User: The target is a STAS domain-containing protein from Janibacter.

Target sequence: MTALTPVGGVGATRVRVHVPFDLRHSADLRQGFVTAIREGSELLVDISDSTVVDQVGFATLVGAHARAARAGRRLRFTGADERTTRLLRRAGLVRLLEDAPAPSRLRPSLAV

Starting nanobody: EVQLLESGGGEVQPGGSLRLSCAASGFTFSNSLMSWYRQAPGKQREWVSVITPGGDAIYAESVKGRFTISRDNAKNTLYLQMSSLRAEDTAVYYCAKLDFGYSRGELEPDIYWGQGTLVTVKP

None of these binders has been made or tested; all structures and binding effects are predictions.

Evaluate the effect of E108D on affinity.

Expert: Predicted affinity shows no discernible change. In the binder's CDR3, E108 forms a salt bridge with target R86, which the shorter aspartate scarcely reaches. That bridge appears dispensable here, and the starting nanobody remains the baseline.

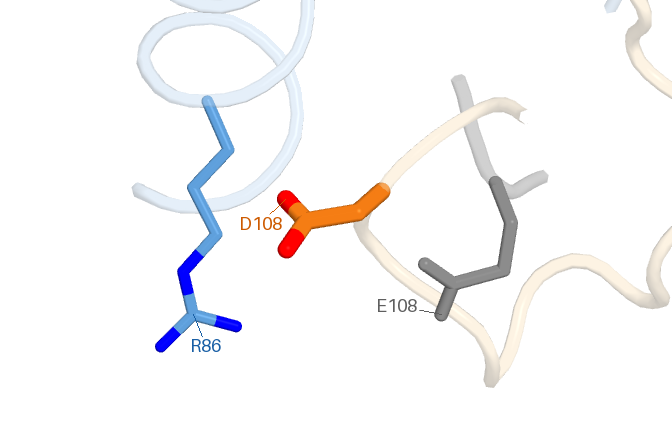
E108D beside target R86, with the old side chain gray, the new one orange and target residues blue. Here and below, any dashes link polar atoms that lie close in one sampled model; the text goes by what most predictions agree on, which may be fewer bonds.

User: Does the Y59L/F100Y candidate bind more tightly than the baseline?

Expert: No, it is predicted to bind about as tightly. CDR2 position 59 hydrogen-bonds to target R95 through its backbone, which leucine also does. In CDR3, F100 rests against target Q55, F58 and L87. Tyrosine extends that packing and hydrogen-bonds to the target's R83 and V52 backbone, yet the pair brings no net benefit and is not kept.

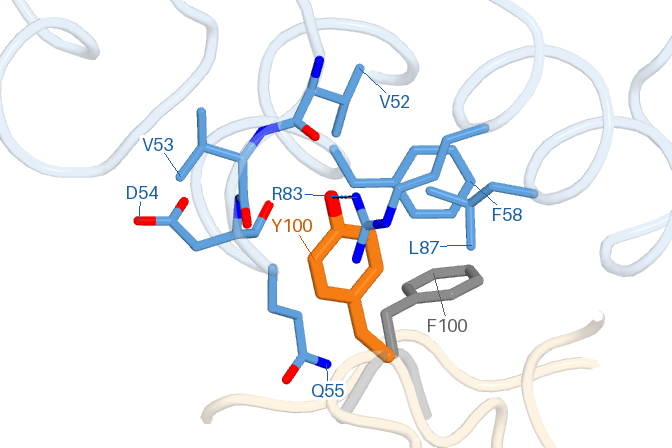
F100Y among target V52, Q55, F58, R83 and L87.

User: Quick question: does F100L improve binding?

Expert: No, predicted binding stays about the same. Leucine still meets target Q55, F58 and L87 and adds D54, suggesting that this patch accepts a hydrophobic side chain with or without a ring. F100 stays.

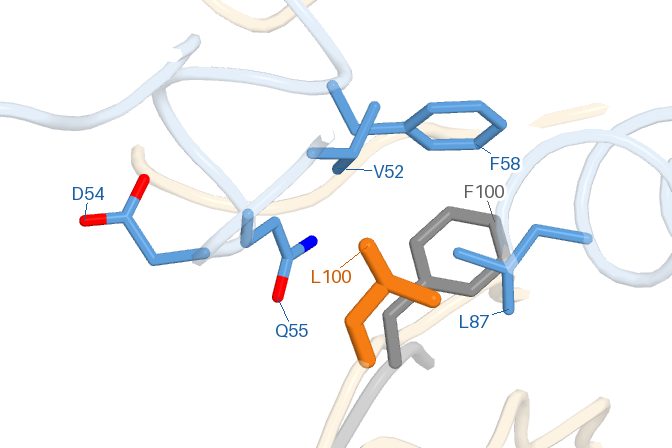
F100L with target D54, Q55, F58 and L87.

User: Does binding get worse or better with V50P?

Expert: Worse, by prediction. Both valine and proline at this CDR2 position touch target L93, so the contacts don't explain the loss. Proline lacks an amide hydrogen and restricts the backbone, which may strain the binder's strand.

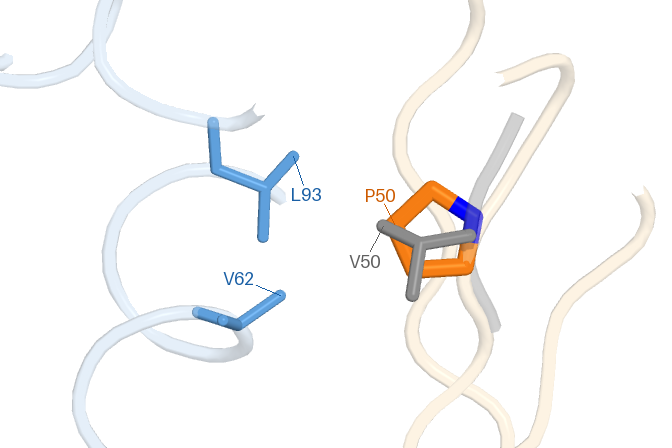
V50P near target V62 and L93.

User: Suppose Y102M is introduced. What happens to binding?

Expert: Modelled binding stays put. Y102 in CDR3 only grazes target V53, whereas flexible methionine settles against V53 and R83. The extra contact seems to count for little, and the baseline stands.

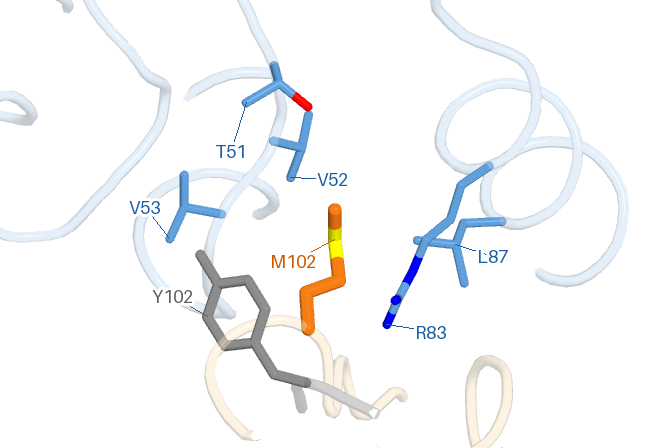
Y102M near target V53 and R83, with the old binder laid onto the new pose.

User: Would A57Q/L98T hurt binding?

Expert: Yes, it's predicted to hurt. CDR2 position 57 makes only glancing contact with either side chain. In CDR3, L98 has a backbone hydrogen bond to target Q55 that disappears with threonine, and binder Y59 loses its bond to target R95. These losses may matter, but neither substitution is isolated.

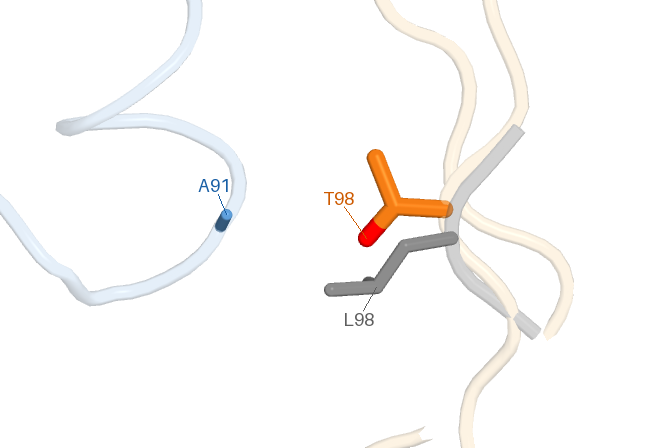
L98T beside target A91.

User: Evaluate the effect of T52V on affinity.

Expert: No discernible effect is predicted. Valine resembles this CDR2 threonine in shape, retaining contact with target V62 and adding G63, while binder D56 loses target G63 and its salt bridge to R67. The hydroxyl seems unnecessary, but with nothing gained overall, T52 stays.

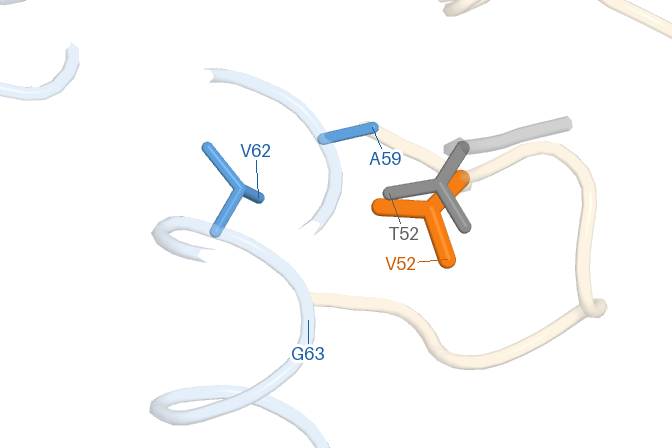
T52V with target A59, V62 and G63.

User: Does T52I/I58E bind more tightly than the baseline?

Expert: No, it is expected to bind less tightly. In CDR2, I52 keeps contact with target V62 and adds A59. Binder I58 lies against target V62, H65, A66 and L96; glutamate hydrogen-bonds to H65 and the A66 backbone but gives up V62 and L96. Placing a charge on that largely nonpolar patch is a plausible cost, though this pair alone cannot establish it.

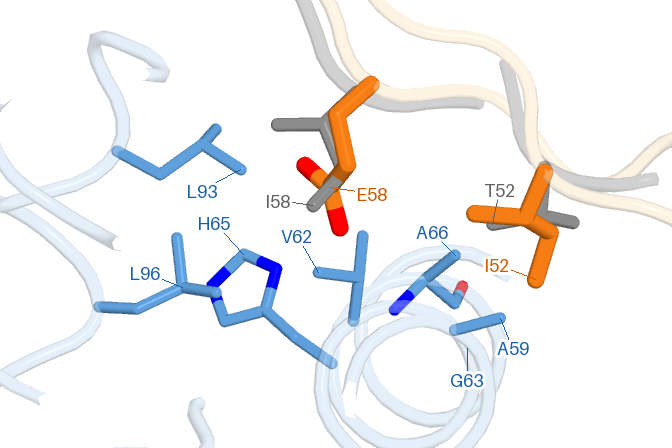
T52I/I58E with target A59, V62, H65, A66 and L96.

User: Does S32Y/E106D make it bind better?

Expert: Yes, predicted binding goes up, and this candidate becomes the baseline. S32 in CDR1 only brushes target Q55, while tyrosine's broad ring rests against it. In CDR3, E106 has marginal contact with target R83 and R86, and aspartate makes no consistent contact. Binder F100 and P109 also gain backbone hydrogen bonds to target Q55 and R90, respectively. A closer fit around Q55 may help, but the credit belongs to the pair.

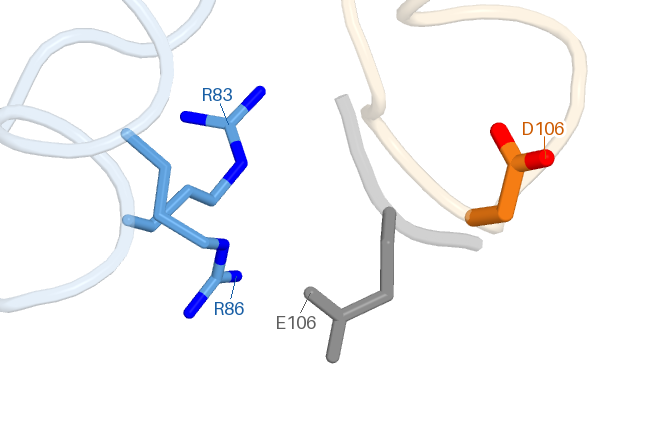
E106D near target R83 and R86.

User: Is binding worse or better with L33Y/D56E?

Expert: Far worse, the prediction says. L33 in CDR1 sits against target F58, A59 and V62, and D56 in CDR2 forms salt bridges with target R67 and R70. The candidate cannot be placed reliably on the target, so its contacts are unknown. Tyrosine may be too bulky for that helix face, though a contribution from the longer acid is possible.

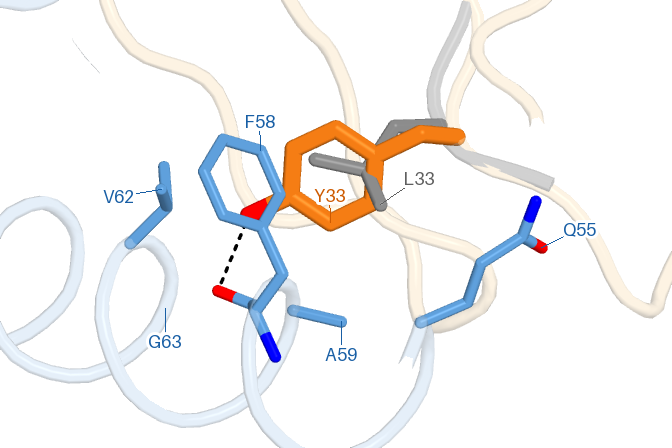
L33Y with target F58, A59 and V62.

User: What happens to binding if P109R goes in?

Expert: Predicted binding increases, making this the baseline. P109 in CDR3 touches target L87 and has a backbone hydrogen bond to R90, whereas arginine finds no lasting partner. Elsewhere, binder Y37, F100 and L107 gain packing with target A91, T84 and R86, respectively. The benefit may be indirect, with the loop settling differently once the rigid proline is gone.

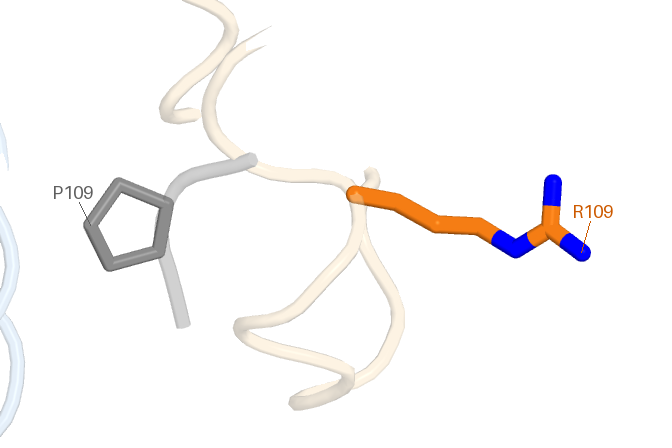
P109R, with the old binder laid onto the new pose and no target residue near enough to draw.

User: Would L33I/P53Y hurt how the binder sticks?

Expert: Yes, it's predicted to hurt badly. Isoleucine at 33 keeps target F58 and A59 but loses V62. In CDR2, P53 touches target A59, and tyrosine adds V56, while binder D56 loses its bridge to target R67. Altered branching at 33 or the loss of proline's rigidity could spoil the fit; the effects cannot be separated.

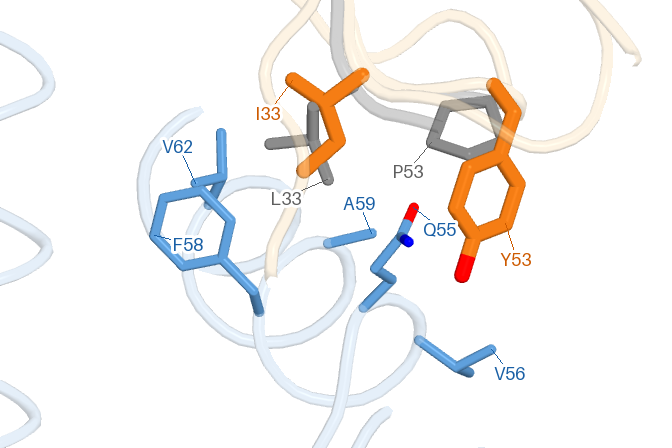
L33I/P53Y with target V56, F58, A59 and V62.

User: Evaluate the effect of L98W/S103I on affinity.

Expert: Computed affinity decreases. L98 touches target A91 and hydrogen-bonds through its backbone to Q55. Tryptophan spreads over target F58, L87, R90 and A91 but forfeits that bond, and binder Y37 loses its hold on A91. Also in CDR3, S103 skims target R83, while isoleucine has no stable contact. The large ring may disturb more than it adds.

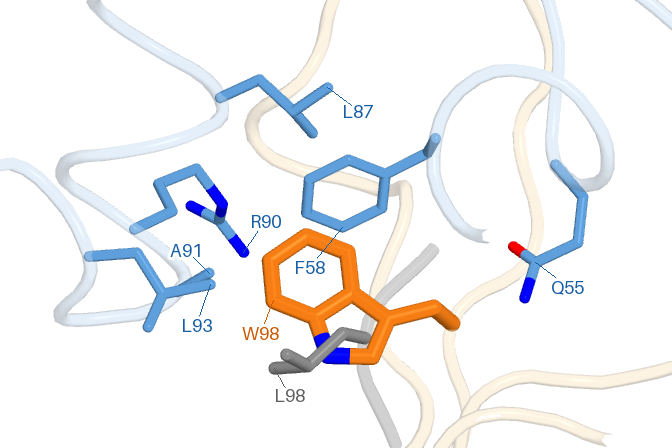
L98W among target Q55, F58, L87, R90 and A91.

User: Does L98W alone bind more tightly than the baseline?

Expert: No, far less tightly in the prediction. Tryptophan meets target L87, R90 and A91, but the Q55 bond is again absent. Binder Y37, F100 and D110 lose packing with target A91, T84 and L87, respectively. In this version of the loop, the ring seems to crowd its neighbours.

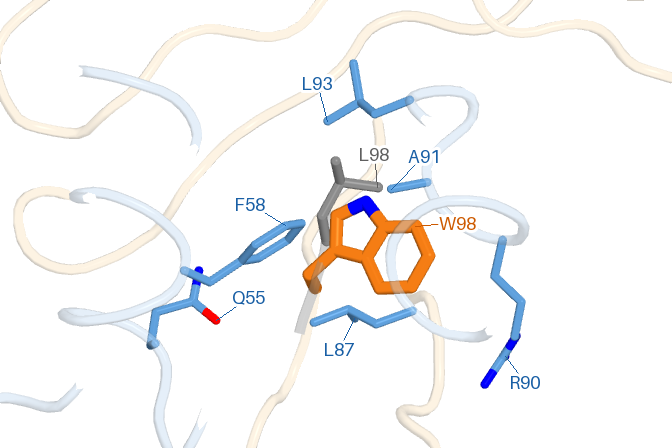
L98W with target Q55, L87, R90 and A91.

User: Quick question: does I58E alone improve binding?

Expert: No, it is predicted to bind far worse. Glutamate hydrogen-bonds to target H65 and the A66 backbone and forms a salt bridge with R95, but loses V62. Binder L98 also loses its bond to target Q55. The new polar contacts probably fail to repay the cost of stripping water from a carboxylate and giving up hydrophobic packing.

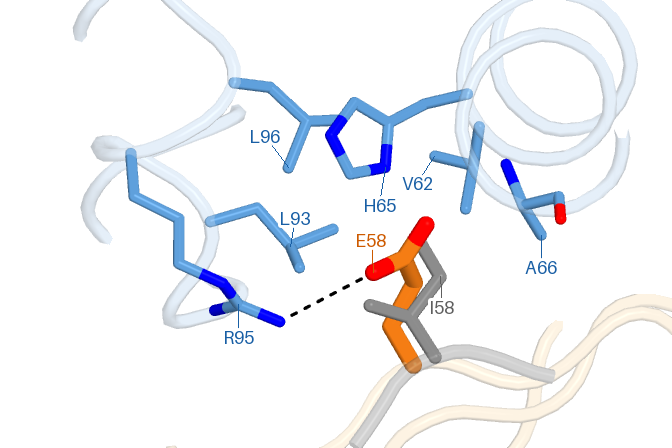
I58E with target V62, H65, A66 and R95.

User: Can you tell me whether D110W makes binding worse or better?

Expert: Most likely neither, by prediction. D110 in CDR3 touches target L87 and forms a salt bridge with R90. Tryptophan instead covers target F58, L87 and A91, while binder E108 picks up a bridge to R90. Other CDR3 packing is lost, so the changes may cancel. D110 stays.

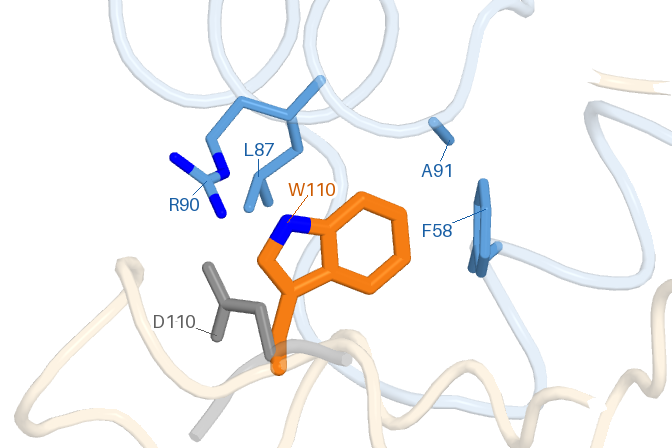
D110W among target F58, L87, R90 and A91.

User: Suppose L98W/R109L is introduced. What happens to binding?

Expert: Predicted binding increases, and both substitutions enter the baseline. The pose shifts, and W98 lies against target F58, A91 and L93. Where R109 has no regular partner, leucine nestles against target R90 and A91, with a backbone hydrogen bond to R90. Binder N31 replaces position 98 in bonding to target Q55, although Y32 leaves Q55 and binder L33 trades target F58 and V62 for Q55. Since L98W alone fares badly, leucine at 109 appears to permit a pose that accommodates the ring. The effect of R109L alone is unknown.

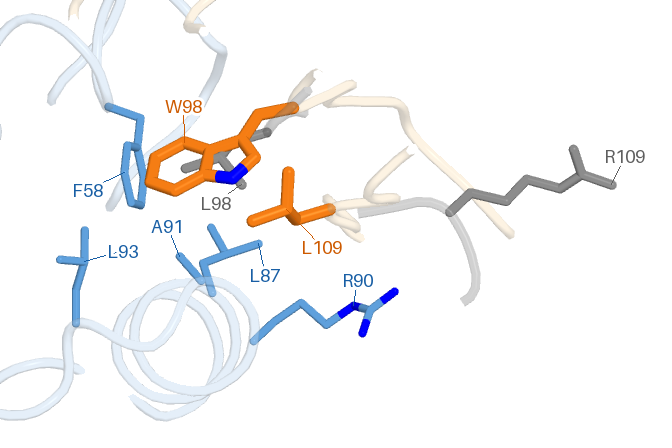
L98W/R109L with target F58, L87, R90, A91 and L93.

User: Which candidate is best overall, and what does this target want from a binder?

Expert: The best carries S32Y/L98W/E106D/P109L. It is predicted to bind far better than the start, with a confidently modelled interface.

Final sequence: EVQLLESGGGEVQPGGSLRLSCAASGFTFSNYLMSWYRQAPGKQREWVSVITPGGDAIYAESVKGRFTISRDNAKNTLYLQMSSLRAEDTAVYYCAKWDFGYSRGDLELDIYWGQGTLVTVKP

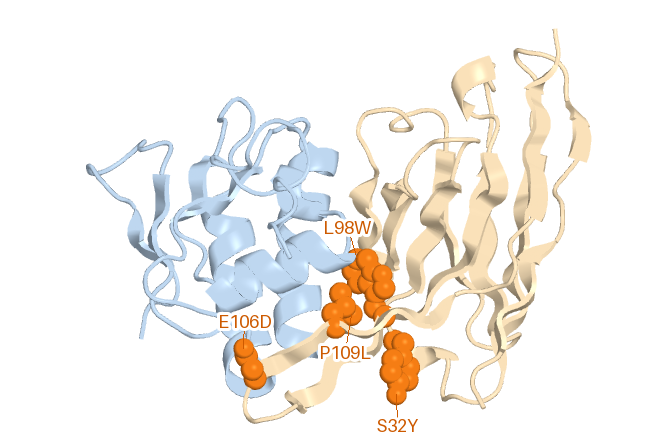
The final complex, with the target pale blue, the binder pale orange and side chains that differ from the start as orange spheres.

The predictions favor hydrophobic side chains along the target's helices. Binder I58 covers target V62, H65, A66 and L96, and binder L33 meets target Q55 and A59. Binder W98 and L109, with framework Y37 and W47, cover target F58 and the stretch from R90 to L93, while binder L107 reaches target V52 and L87. Around these contacts, binder acids pair with target arginines: D56 with R70, D106 with R83 and R86, and E108 with R86.

In the starting design, binder position 100 accepts leucine or an aromatic ring, and 52 accepts threonine or valine. The predictions disfavor glutamate at 58, proline at 50, and both pairs that replace L33. They favor tryptophan at 98 only alongside leucine at 109, so added bulk is best judged together with the loop around it.